# Shaping a minibinder against acylphosphatase

The starting design is a 76-residue minibinder that rests its second and third helices, and the loop between them, against acylphosphatase.

Target: MTTNNNGQAEERRAKTVRVLIKGRIQGVFYRNWTVENARELGMNGWVRNRRDGSVEALFSGDTQLVDRMVEKCRCGPNGASVTGVQVHPSSETAGDGFQKKPTL

Starting design: QGPPLINERELEEYVALVRSLGLTDYQRKNAISLLEDALAGDPQESDAYFLVGQIKNPRDREEIRKMFTEIFARAQ

Co-folded model of the target and the binder:
Amino acid sequence: MTTNNNGQAEERRAKTVRVLIKGRIQGVFYRNWTVENARELGMNGWVRNRRDGSVEALFSGDTQLVDRMVEKCRCGPNGASVTGVQVHPSSETAGDGFQKKPTL
Amino acid sequence: QGPPLINERELEEYVALVRSLGLTDYQRKNAISLLEDALAGDPQESDAYFLVGQIKNPRDREEIRKMFTEIFARAQ
Repeated sequence: MTTNNNGQAEERRAKTVRVLIKGRIQGVFYRNWTVENARELGMNGWVRNRRDGSVEALFSGDTQLVDRMVEKCRCGPNGASVTGVQVHPSSETAGDGFQKKPTL
Repeated sequence: QGPPLINERELEEYVALVRSLGLTDYQRKNAISLLEDALAGDPQESDAYFLVGQIKNPRDREEIRKMFTEIFARAQ
């Protein structure tokens, strides 16, 4: 564990991001794919469909693994055609584990 | 999300139907996940259409299509 009086090292170890994924991505089991991959990488958080056709996710965990998860989202499962991935830092507290949430 | 489209007993019956067909492990897992979504009141019609299109065996495809058609009709 790196301790510093400036707090800088702490953000490099763990982070939480909110991700908005756009494209032809609903209707190809994108959320199920996300749950599998996020759990494999040890992410806490959630994924949901939005009624505007986008998929939204929260990924919380080790900084490098979060970055890896975001990169996987740019491809998605077979059948997905991802046209954009927006990543925003988040202070939302992720629960324990990774689940699907109801459509918003 | 809306009211459940199926109840727990119906879920068990539909899962048994799904397991009786010659689906791949991937197709079976996704079909069951769709049934769980229907129980939760969050039906995913477009995922179901995609799944149906992936099934090559015409009898299995028709059984899955018919099952989801019946379920989604309850949302009207």

Binder residues N30, L34, F50 and L51 gather around the target's F29, while binder D47 hydrogen-bonds to the backbone of the target loop from G27 to F29. Binder D37 forms salt bridges with target R31 and K100, and binder Q1, D42 and Q44 meet the target's tail at P102 and T103.

All structures and binding effects described here come from a predictive model, not from laboratory measurements. Each variant is compared with its parent, the best design so far.

## 1. L51K

Problem: What happens when L51K puts a lysine in the binder's third helix?

Solution: Predicted affinity is far lower. Leucine lies against target F29, whereas the lysine variant cannot be placed with confidence. A charged side chain is probably a poor partner for that aromatic ring. The parent stays.

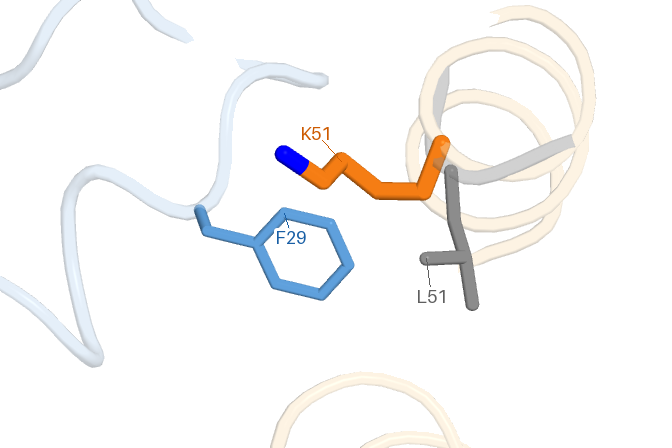
L51K laid onto the parent's pose near target F29, with the old side chain gray, the new one orange and the target blue. Throughout, dashed lines are the polar contacts of just the one model drawn; the discussion ignores those that don't recur across predictions.

## 2. Q1L

Problem: Does Q1L, at the binder's N-terminus, make a difference?

Solution: Predicted affinity is about the same, so Q1 remains. Both side chains rest on target P102, suggesting that this contact does not need an amide. Binder F50 also picks up target G79, to no evident benefit.

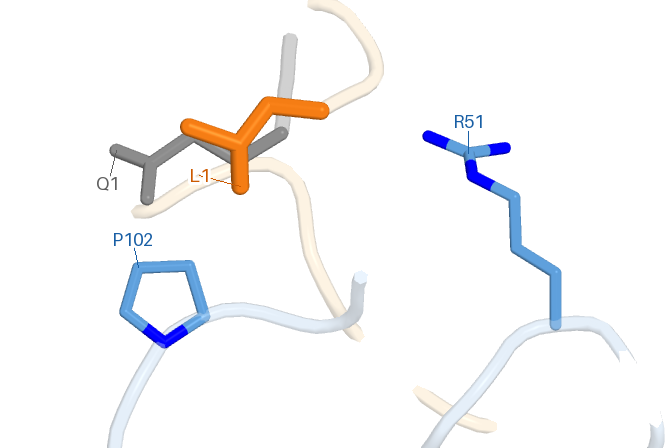
Q1L beside target R51 and P102.

## 3. D42L and Q44R

Problem: How does the binder's connecting loop take D42L together with Q44R?

Solution: The pair gives much lower predicted affinity and is dropped. In the parent, both residues hydrogen-bond to target T103, and Q44 also bonds to target N49 and leans on target R31. The variant has no reliable placement. Leucine cannot make side-chain hydrogen bonds, and arginine may repel R31, but their effects cannot be separated here.

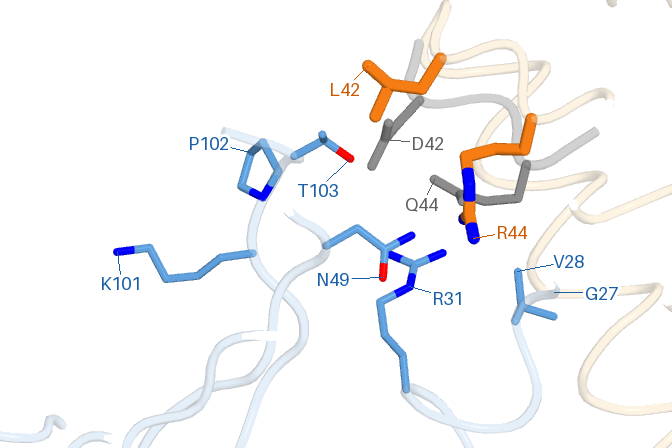
D42L and Q44R among target residues including R31, N49 and T103.

## 4. N30Q

Problem: N30Q lengthens a side chain in the second helix by one methylene. What follows?

Solution: Predicted affinity is higher, and this variant becomes the parent. Glutamine gives up asparagine's hydrogen bond to target N32 but stays against target F29, while binder D42 gains packing with target T103. The extra nonpolar carbon may suit the ring.

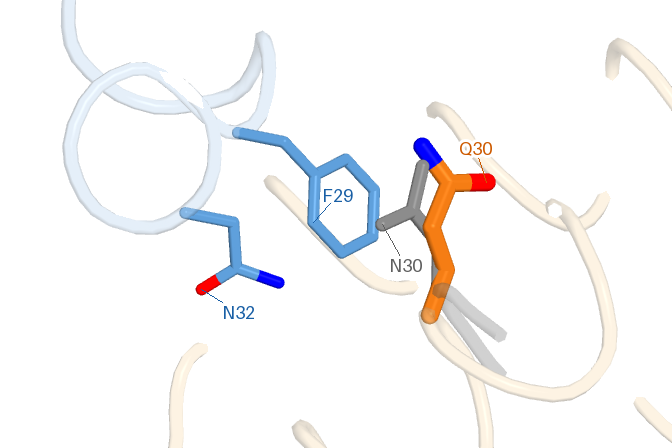
N30Q with target F29 and N32.

## 5. Y26Q and Y49R

Problem: What comes of replacing two tyrosines, with Y26Q in the second helix and Y49R in the third?

Solution: Together they yield higher predicted affinity, and both are carried forward. Binder Y26 only grazes target E36, and Q26 has no lasting contact. Position 49 has none before or after. The contacts do not explain the gain, and neither change can claim it alone.

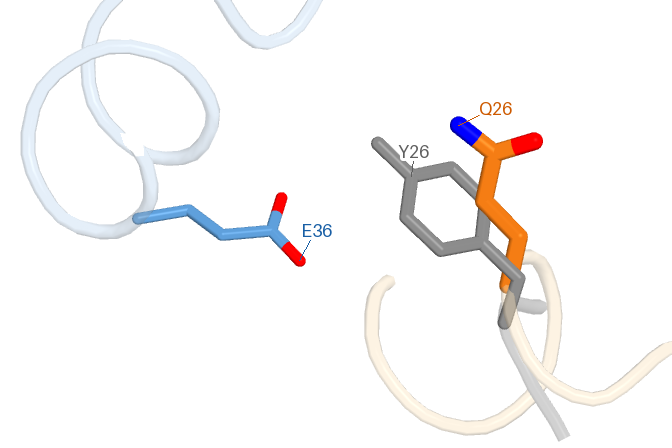
Y26Q near target E36.

## 6. L34Q

Problem: Suppose L34Q makes a position in the second helix polar. Where does predicted affinity go?

Solution: It ends up far lower, so L34 stays. Leucine sits against target F29, but glutamine finds no steady partner and the binder adopts a different pose. This hydrophobic contact seems to help set the binder's orientation.

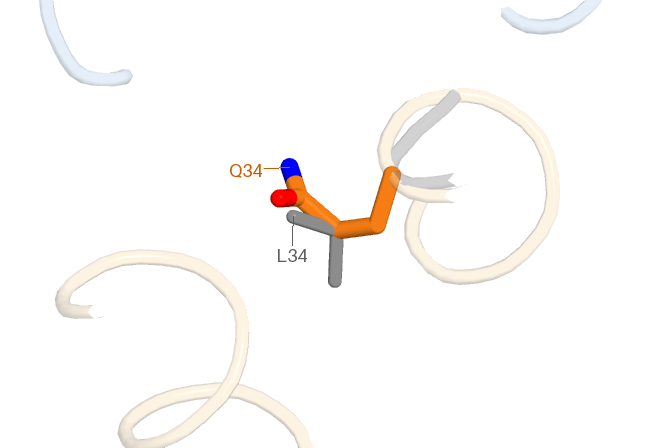
L34Q with the parent laid onto the new pose, where no target residue is near enough to draw.

## 7. S46N and D47Y

Problem: What do the neighbouring changes S46N and D47Y do in the third helix?

Solution: They leave predicted affinity much lower, and neither is kept. Binder S46 only brushes target Q26 and G27, but D47 bonds to the backbone of that loop and, in this parent, pairs with target R31. No trustworthy pose emerges for the variant. Losing the carboxylate is the likelier cause, though this pair cannot prove it.

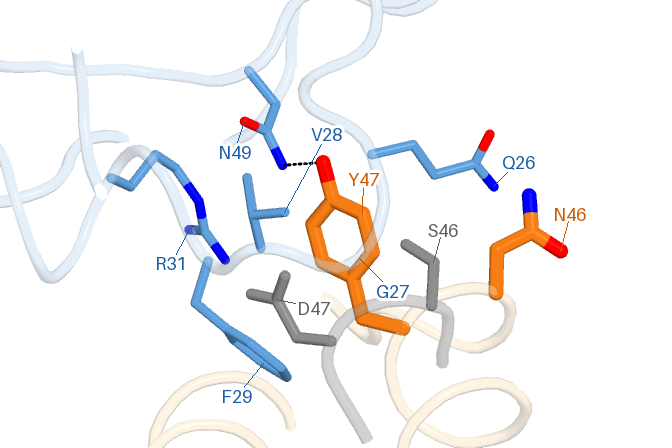
S46N and D47Y by target Q26, G27, V28, F29 and R31.

## 8. D42N

Problem: D42N keeps a loop residue's shape and removes its charge. Does that matter?

Solution: Yes, predicted affinity is lower, and the parent stands. Aspartate lies against target P102 and T103 and hydrogen-bonds to T103, including its backbone. Asparagine holds none of these. Elsewhere, binder Q1 leaves target P102, binder S33 loses its bond to target K100, and binder D37 loses its salt bridge to target R31. New contacts from binder Q44 and F50 do not compensate. The carboxylate, a stronger hydrogen-bond acceptor, probably steadies this edge of the interface.

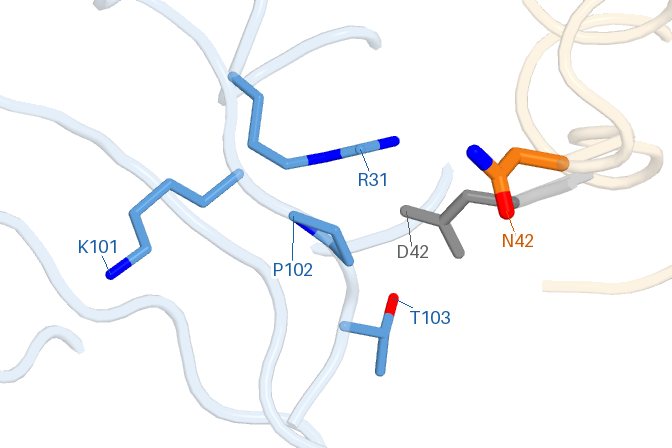
D42N with target R31, K101, P102 and T103.

## 9. Q1Y

Problem: How does an aromatic ring fare at the N-terminus, in Q1Y?

Solution: Far lower predicted affinity rules it out. Unlike glutamine or leucine, tyrosine fails to settle on target P102. Binder D42 also loses P102 and its hydrogen bonds to target T103, although binder Q44 gains one to target R31. The ring may be too bulky for this corner.

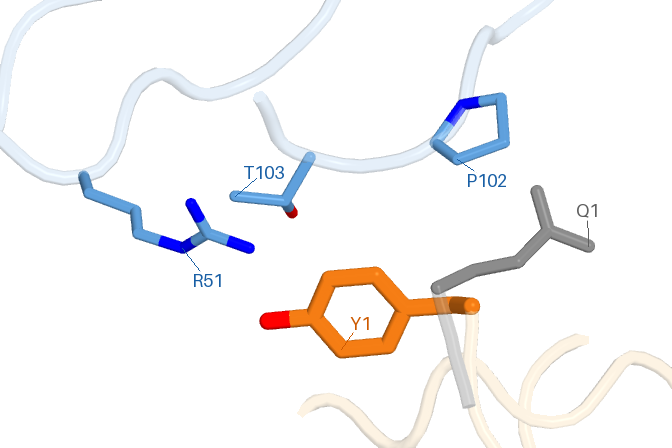
Q1Y near target R51, P102 and T103.

## 10. D47Q

Problem: What if D47Q places a longer, neutral amide in the third helix?

Solution: Predicted affinity is much lower, and D47 is retained. Glutamine still touches target G27 and F29, but the backbone hydrogen bonds vanish and the salt bridge with target R31 becomes a hydrogen bond. A short carboxylate appears suited to engaging the loop and the arginine at once.

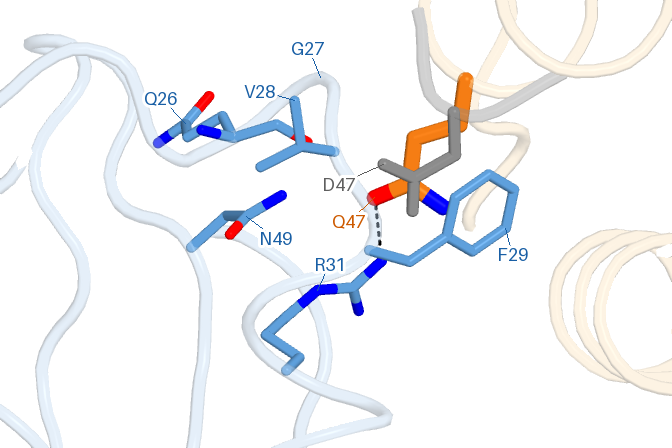
D47Q beside target G27, V28, F29 and R31.

## 11. F50R

Problem: F50R trades phenylalanine for arginine in the third helix. What is the result?

Solution: The variant has far lower predicted affinity and is set aside. Phenylalanine covers target G27, V28 and F29, while with arginine the binder's position becomes uncertain. This nonpolar patch presumably suits a ring better than a charge.

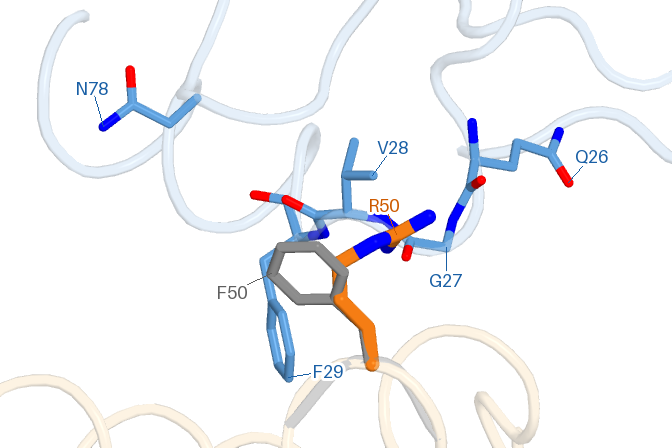
F50R laid onto the parent's pose by target G27, V28, F29 and N78.

## 12. P3K and Q30N

Problem: What happens when P3K, in the N-terminal loop, accompanies the reversal Q30N?

Solution: Predicted affinity comes out far lower, so the parent is unchanged. Neither residue at position 3 holds the target, and either amide at position 30 meets target F29. However, binder D42 loses target P102, and binder Q44 loses target R31 and T103. Removing proline might loosen the terminus, but the pair alone cannot assign blame.

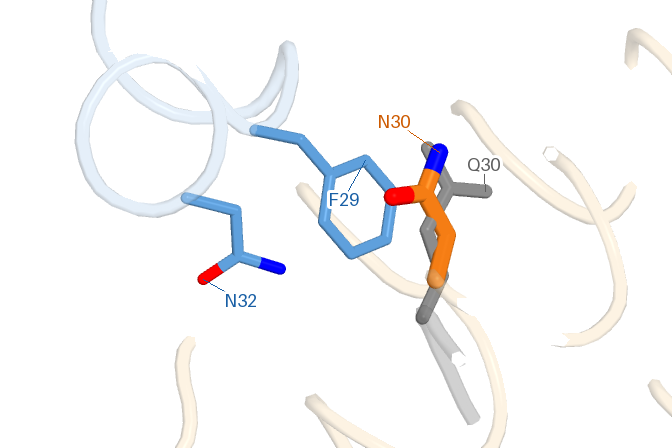
Q30N, from the paired changes, with target F29 and N32.

## 13. Q30N

Problem: And what does Q30N do alone?

Solution: Predicted affinity is lower, and Q30 stays. Contact with target F29 persists, but binder Q44 no longer leans on target R31. The loss is milder than in the previous variant, suggesting that P3K adds a cost there.

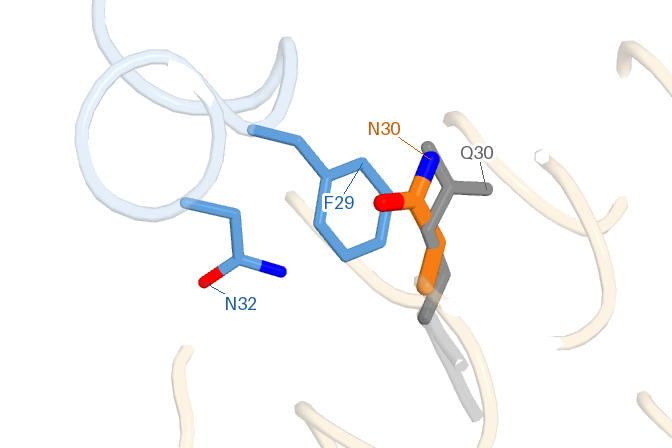
Q30N alone, beside target F29 and N32.

## 14. S46G

Problem: S46G removes a side chain early in the third helix. How does the design respond?

Solution: Its predicted affinity is higher, making it the new parent. Serine skims target Q26 and G27, glycine skims only G27, and binder F50 loses its contact with G27. These contacts do not account for the gain, though glycine may give the target loop more room.

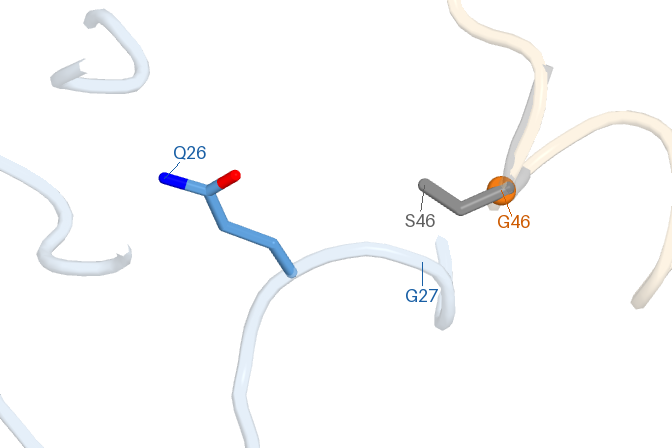
S46G next to target Q26 and G27.

## 15. D47Q

Problem: With glycine now next door, how does D47Q fare?

Solution: Once again predicted affinity is far lower, and the change is discarded. The parent's aspartate grips the target's loop backbone and R31, while this time the glutamine variant has no dependable pose. The preference for aspartate holds with either neighbour.

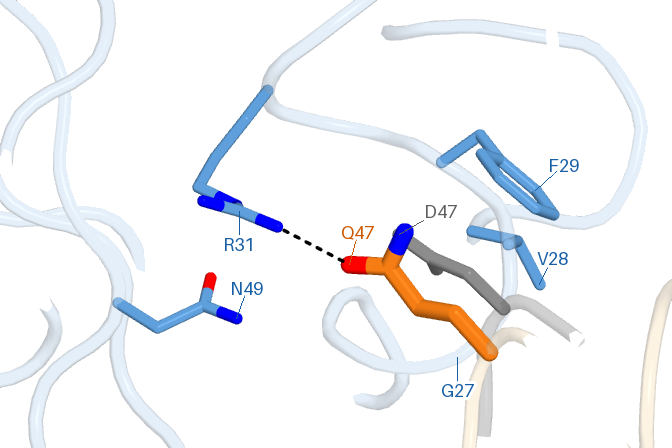
D47Q with target G27, V28, F29, R31 and N49.

## 16. Q30L

Problem: What does a purely hydrophobic side chain bring to the second helix, in Q30L?

Solution: Predicted affinity is essentially unchanged, and the parent keeps Q30. Leucine lies against target F29, as glutamine does, and also touches target N32. Both offer more nonpolar surface than asparagine, which may matter more here than hydrogen bonding.

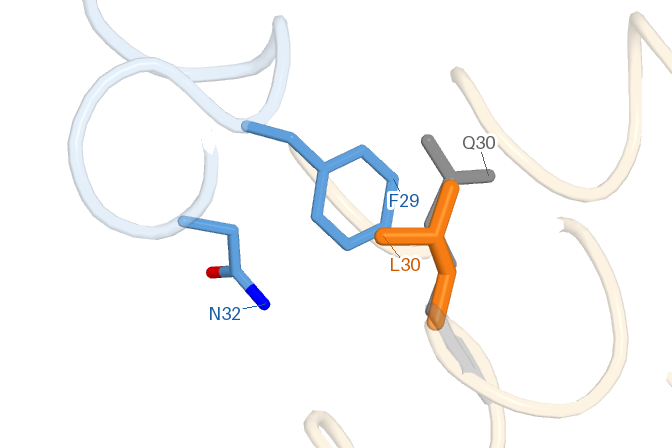
Q30L against target F29 and N32.

## What this target wants

The best design overall carries Y26Q, N30Q, S46G and Y49R. Its predicted affinity is far higher than that of the starting design, and its interface is modelled with confidence.

Final design: QGPPLINERELEEYVALVRSLGLTDQQRKQAISLLEDALAGDPQEGDARFLVGQIKNPRDREEIRKMFTEIFARAQ

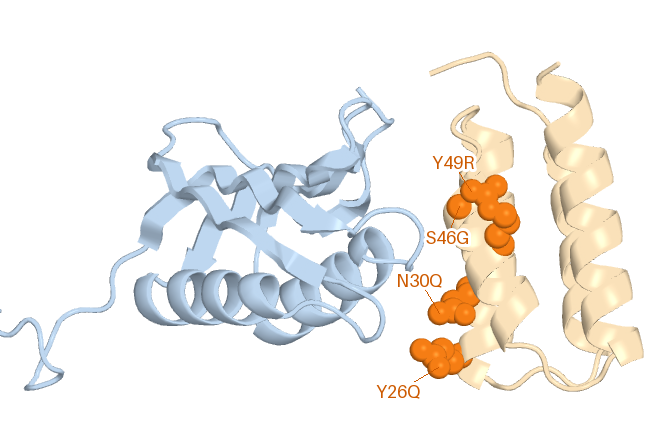
The final complex, with the target pale blue, the binder pale orange and the side chains that differ from the start as orange spheres.

The predictions favor a hydrophobic cradle for target F29, built from binder L34, F50 and L51, with glutamine or leucine at position 30. They favor aspartate at binder position 47, for the target's loop backbone and R31, and at position 42, for target T103. Glycine is preferred to serine at binder position 46, and glutamine or leucine serves at position 1.

Binder S33, D37 and Q44 add polar links to target R31, N32, N49, K100 and T103, although none of the three is varied alone.

The predictions argue against polar or charged replacements at binder positions 34, 50 and 51, asparagine at 30, tyrosine at 1, probably lysine at 3, and neutral amides in place of D42 or D47.